Side-chain preferences of a minibinder against a VOC domain-containing protein

A tryptophan, set on a β-strand just after a loop rich in acidic residues, was the most distinctive feature of the site examined on this VOC domain-containing protein. The binder was a helical protein of 87 residues. All structures and binding effects described here were computed, and none was measured.

Target sequence: MIRRLQAVALDCSDPRRLAEFYAELLGGQVVADPEDPAWVEVHGFEGTPLAFQRVRDYRPPEWPGQQTPQQVHLDFEVDDIEAAEKRVLELGATVLERADQVRPEANWRVYADPAGHPFCLCLH

Starting binder: SRARRARERAAVIAAWTTALIALAKQHPELSDEEKRRIIEERHPELEPLTDEEWAIVREWAEGFLERRELRLRWLRARGEEPEEARR

The binder's first helix initially lay against target Gln29 and Val31 to Pro34, its third helix covered target Trp39 and nearby residues, and its fourth reached target Arg54. Each variant was compared with its parent, the best design up to that point. All substitutions were in the binder.

1. T18N/K25R/R71Y had a large positive predicted effect and became the parent. Binder Arg71 had packed against target Trp39 and Gln53 and hydrogen-bonded to the latter. Tyrosine kept the packing, added target Ala38 and bonded to the Arg54 backbone instead. Binder Asn18 retained the hydrogen bond to the target's Ala32 backbone, while Arg25 preserved the salt bridge to target Asp33 and reached Glu35. A ring with a polar tip plausibly suited position 71, but the gain belonged to the three substitutions jointly.

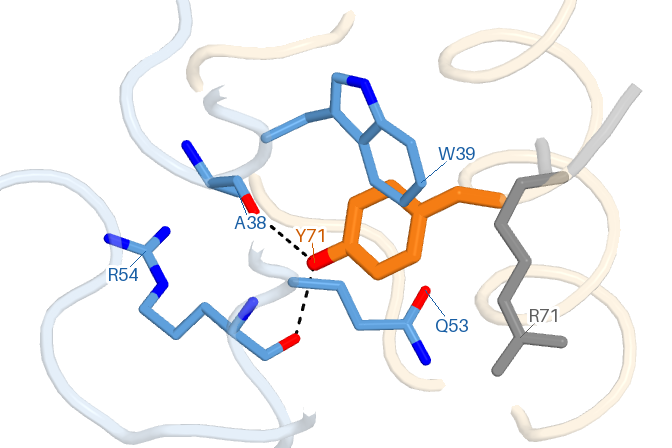
R71Y beside target Ala38, Trp39, Gln53 and Arg54, with the old side chain gray, the new one orange and target residues blue. Dashes in these pictures mark polar contacts in a single prediction; the description keeps to bonds found in a majority of the models.

2. E59G/L72A/L75M was less likely to bind, by the model, and was discarded. Glycine removed the salt bridge from binder Glu59 to target Arg4 and may have loosened the third helix. Neither replaced leucine had made a lasting target contact, and binder Met75 only grazed target Arg54.

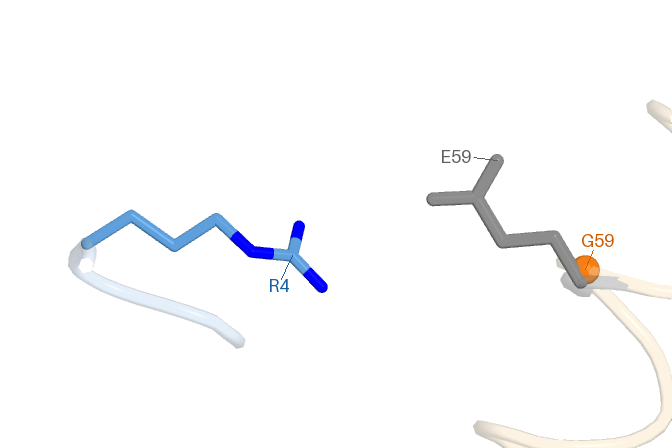
E59G with target Arg4.

3. A10I/N18E/Y71H left the modelled interaction about unchanged, so the parent stayed. Of the tyrosine's partners, binder His71 kept only target Trp39. However, binder Ile10 packed against target Gln29 and Gly44, Glu18 added packing on target Val31 and Ala32, and Leu75 reached target Gln53 and Val55. Gains and losses may have cancelled.

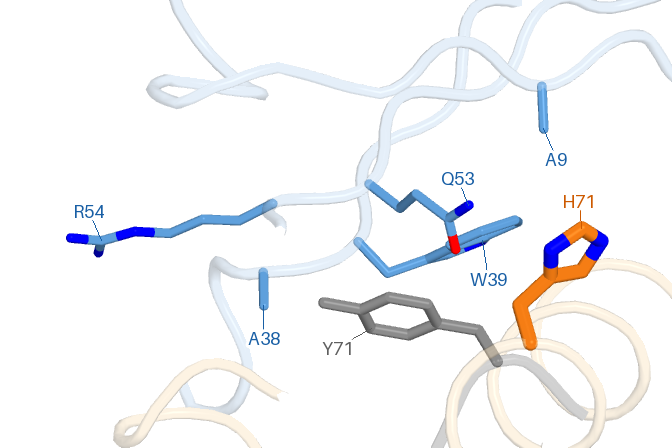
Y71H with target Ala38, Trp39, Gln53 and Arg54.

4. I21K/R25H/F64N was expected to hurt severely and was rejected. In the parent, binder Ile21 and Arg25 met target Asp33, while Phe64 lay across target Val31, Ala32, Trp39 and Glu41. The variant could not be placed reliably, so its contacts were unknown. Exchanging two hydrophobic side chains for polar ones was a plausible cause.

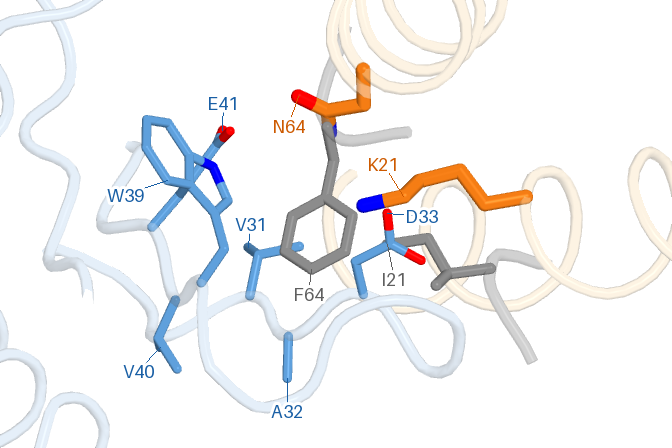
F64N and I21K near target Val31, Asp33, Trp39 and Glu41.

5. With R68Y alone, the modelled interaction became weaker, and arginine was retained. Binder Arg68 had formed salt bridges with target Asp33 and Asp36. Tyrosine still packed against target Trp39 and hydrogen-bonded to Asp36, but a neutral side chain was probably a poorer match for two carboxylates.

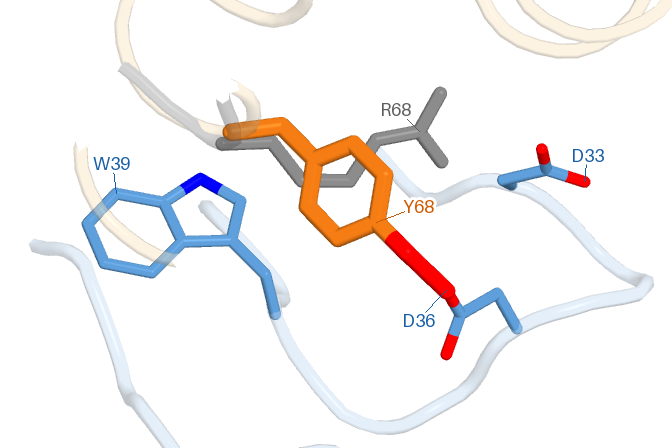
R68Y with target Asp33, Asp36 and Trp39.

6. D51P/L72H/R86A was more likely to bind, by the model, and was carried forward. Binder His72 formed a hydrogen bond to target Asp36, where leucine had made no persistent contact. Positions 51 and 86 had no steady target partner before or after, and binder Glu84 lost its contacts with target Pro37 and Arg54. The new bond may have contributed, although it was not tested separately.

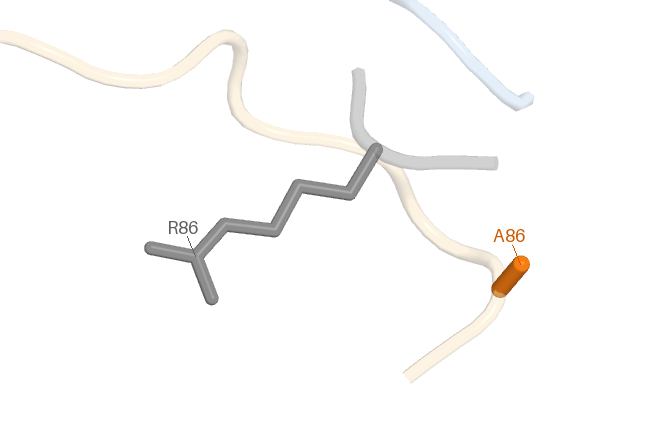
R86A, with the old binder laid onto the new pose and no target residue near enough to draw.

7. The predicted effect of Y71W was negative, and tyrosine stayed. The larger ring packed against target Trp39, Gln53 and Val55, but gave up Ala38 and the hydrogen bond to the Arg54 backbone. Binder Trp74 also lost target Val55. Extra aromatic surface apparently did not make up for the tyrosine's fit.

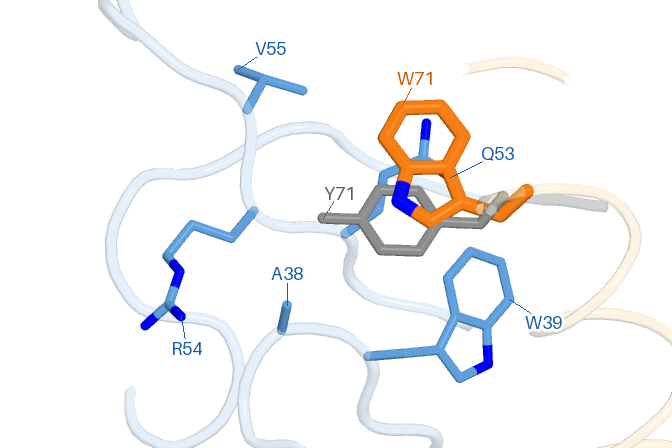
Y71W with target Ala38, Trp39, Gln53, Arg54 and Val55.

8. F64H/R68K/Y71W made the modelled interaction much weaker and was dropped. Binder His64 gained a hydrogen bond to target Glu41 but no longer covered Ala32 or Trp39. Binder Lys68 paired with target Asp36 alone, where arginine had engaged both aspartates. Binder Trp71, already unfavorable on its own, bonded to target Gln53 rather than the Arg54 backbone. The other two substitutions probably deepened that loss.

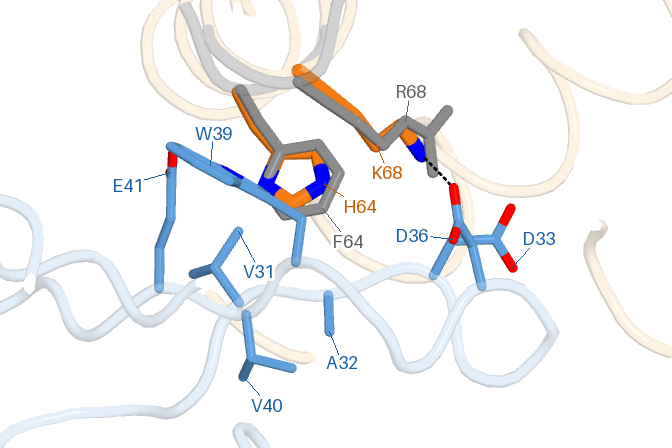
F64H and R68K with target Val31, Asp33, Asp36, Trp39 and Glu41.

9. A11S/R67F/W74Y was far less likely to bind, by the model, leaving the parent in place. Phenylalanine at binder position 67 packed against target Gln6, Ala7 and Trp39, but could not reproduce the arginine's hydrogen bond to Gln6 or its salt bridge to Glu41. Binder Tyr74 lost target Val55, while Ser11, like alanine, only brushed target Gln29. The missing charge pair was a reasonable suspect.

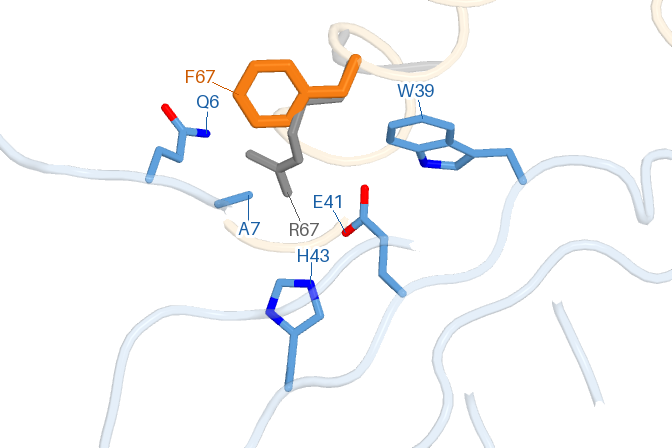
R67F with target Gln6, Ala7, Trp39 and Glu41.

10. A85L was expected to help and gave the next parent. Alanine at this position in the binder's fourth helix had made no stable contact. Leucine packed against target Arg54 and Val55, and a backbone hydrogen bond formed to Arg54. The longer nonpolar side chain probably anchored this end of the binder against the valine and the aliphatic stem of the arginine.

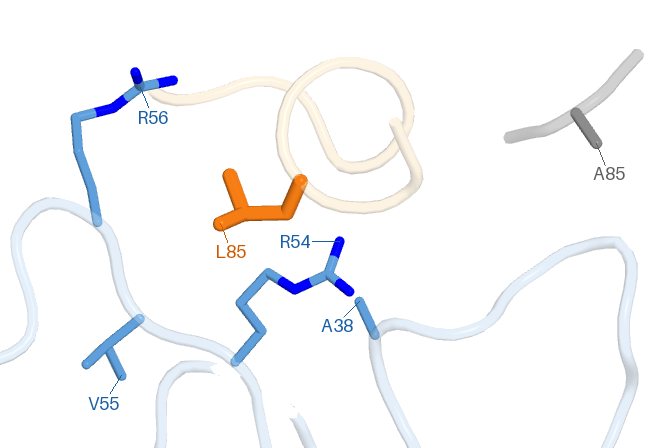
A85L with target Arg54, Val55 and Arg56, the old binder laid onto the new pose.

11. For R25K/F64Y/R67F, the predicted effect was strongly negative, and nothing was kept. Binder Lys25 formed salt bridges with target Glu35 and Asp36 in place of Asp33. Binder Tyr64 retained the phenylalanine's packing and added a hydrogen bond to the target's Trp39 backbone. Binder Phe67 again lacked the salt bridge to target Glu41, a loss shared with variant 9 that may have outweighed the added bond.

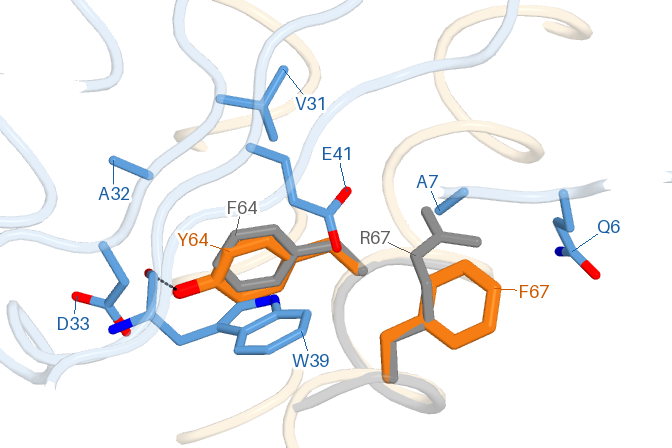
F64Y and R67F with target Gln6, Val31, Asp33, Trp39 and Glu41.

12. A11S/E59L/R68E greatly weakened the modelled interaction and was set aside. Binder Glu68 still touched target Trp39, but placed a negative charge beside Asp33 and Asp36, where arginine had made salt bridges. Binder positions 11 and 59 had only marginal contacts in the parent. Repulsion was therefore the likeliest explanation, consistent with the milder loss from neutral tyrosine at 68.

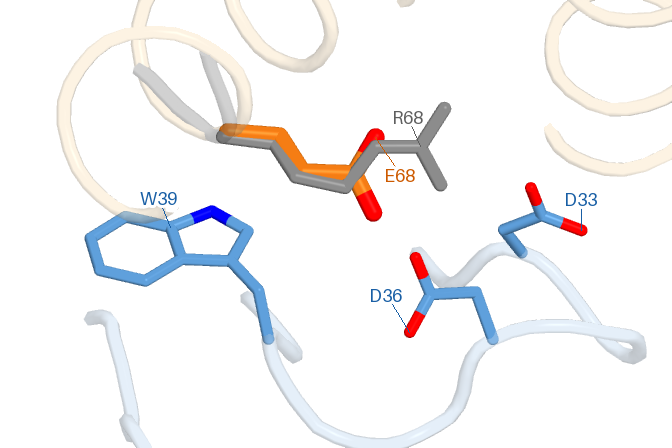
R68E with target Asp33, Asp36 and Trp39.

13. Y71N by itself was expected to hurt considerably and was not adopted. Asparagine touched only target Trp39, losing Ala38, Gln53 and the Arg54 backbone. Binder Trp74 and Glu80 also parted from target Val55 and Arg56, respectively. A short amide seemed unable to span this part of the site.

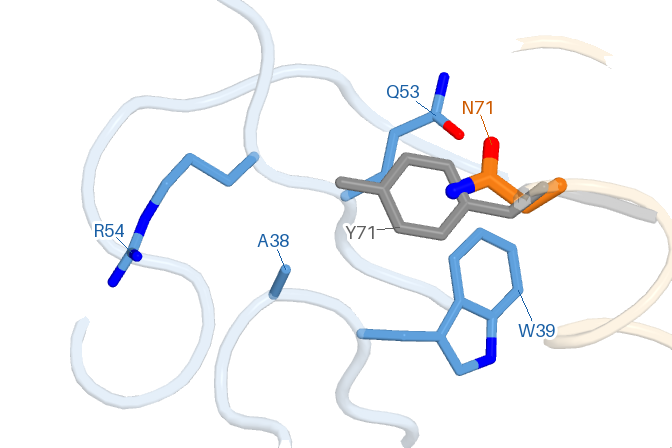
Y71N with target Ala38, Trp39, Gln53 and Arg54.

14. By the model, A11T/F64W/R87Q was less likely to bind, and the parent remained. Binder Thr11 gained a hydrogen bond to target Gln29 and Trp64 gained one to the target's Val31 backbone, while position 87 stayed peripheral. However, binder Arg68 lost its salt bridge to target Asp33, and His72 its bond to target Asp36. The bulkier ring may have disturbed these contacts with the acidic loop.

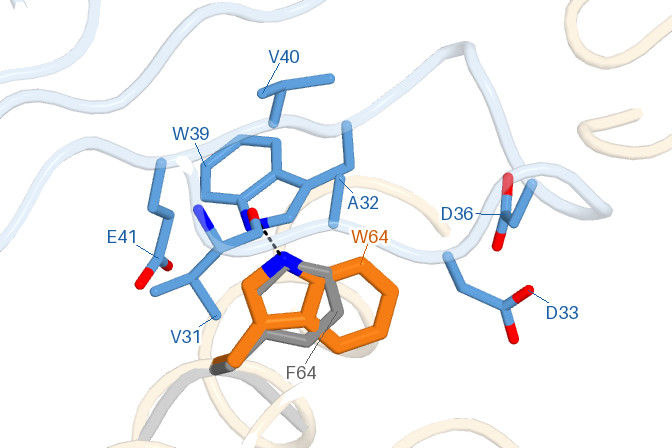
F64W with target Val31, Asp33, Asp36, Trp39 and Glu41.

15. Y71I had a large negative predicted effect and was discarded. Like asparagine, isoleucine contacted only target Trp39, and binder Leu85 lost its packing on target Arg54. Hydrophobicity alone appeared insufficient without the tyrosine's reach. Histidine had been similarly limited in variant 3, but other substitutions there may have compensated.

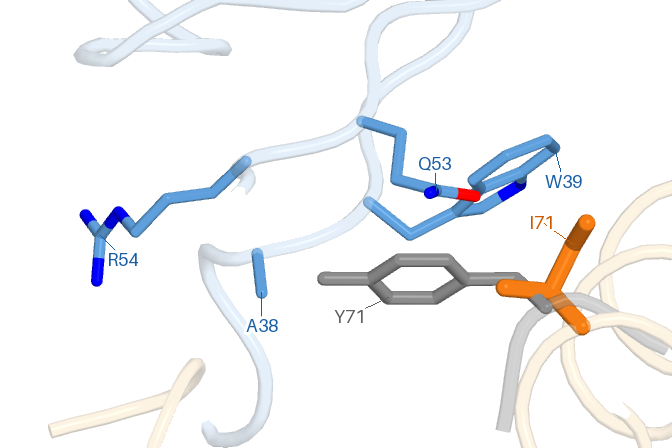
Y71I with target Ala38, Trp39, Gln53 and Arg54.

16. The modelled interaction weakened with Y71K, so tyrosine was again retained. Lysine packed against target Trp39 and Gln53 and hydrogen-bonded to Gln53, much like the starting arginine, but missed Ala38 and the Arg54 backbone. Its length may explain why it cost less than asparagine or isoleucine.

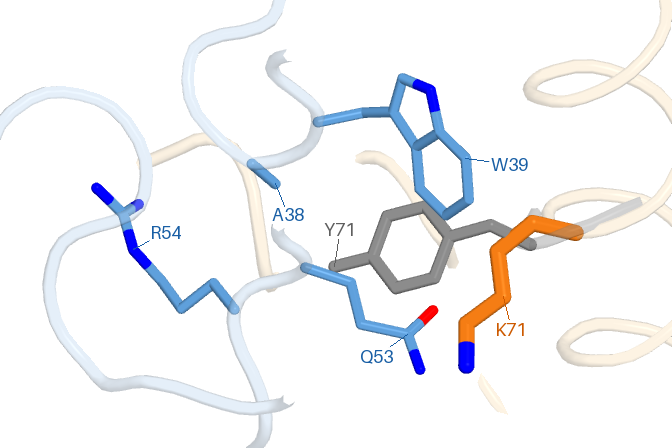
Y71K with target Ala38, Trp39, Gln53 and Arg54.

17. A10S/W60M/E80Q was expected to hurt and was not kept. Binder Trp60 had covered target Val31, His43 and Gly44, whereas methionine reached only His43. Binder Gln80 touched target Arg56 without the glutamate's salt bridge, and Ser10 made only glancing contacts. Either the reduced packing or the lost charge could have been responsible.

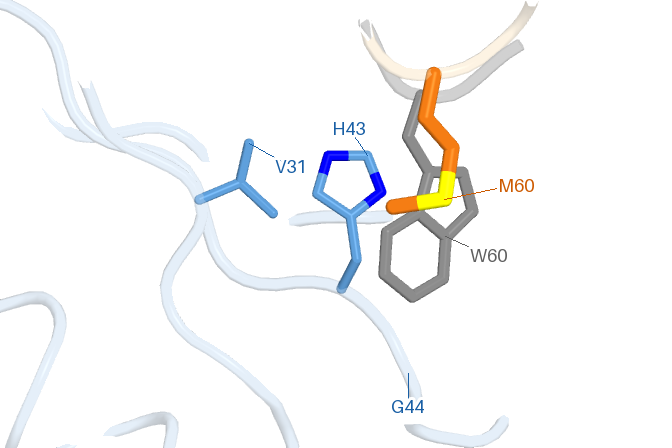
W60M with target Val31, His43 and Gly44.

18. A14P/F64D/R67F was much less likely to bind, by the model, and was rejected. No dependable pose emerged, so only inference was possible. Proline could have distorted the binder's first helix where Ala14 had met target Gln29. Binder Asp64 replaced a ring that had covered target Val31 and Trp39 with a charge liable to repel Glu41, and Phe67 removed that glutamate's salt-bridge partner.

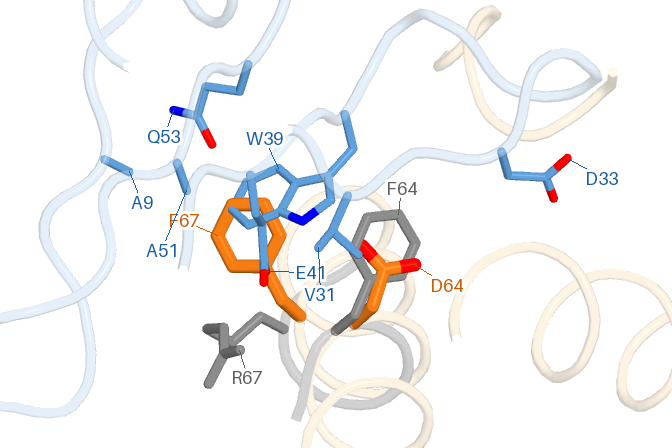
R67F and F64D near target Val31, Asp33, Trp39 and Glu41, with the variant laid onto the earlier design's pose.

The best design was variant 10, which carried T18N/K25R/D51P/R71Y/L72H/A85L/R86A. It had a confidently modelled interface and was predicted to be far more likely to bind than the starting design.

Final binder: SRARRARERAAVIAAWTNALIALARQHPELSDEEKRRIIEERHPELEPLTPEEWAIVREWAEGFLERRELYHRWLRARGEEPEELAR

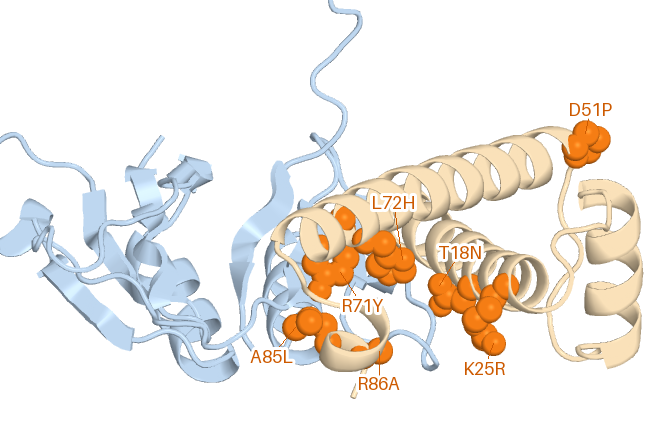
The whole final complex, with the target pale blue, the binder pale orange and side chains that differ from the start as orange spheres.

The predictions favored a binder that surrounded target Trp39 with aromatic and basic side chains from its third helix. Single substitutions gave the clearest support for three binder positions: tyrosine at 71, spanning Trp39 and Gln53 to reach the target's Arg54 backbone; arginine at 68, pairing with target Asp33 and Asp36; and leucine at 85, against target Arg54 and Val55.

Combined substitutions suggested, less firmly, keeping binder Phe64 and Trp60 over target Val31, Arg67 opposite target Glu41, Arg25 and His72 at the acidic loop, and Glu80 beside target Arg56. The predictions argued against shortening or enlarging the side chain at 71, removing or reversing the charge at 68, and, with the same caution about combined changes, placing small polar residues at 64 or phenylalanine at 67.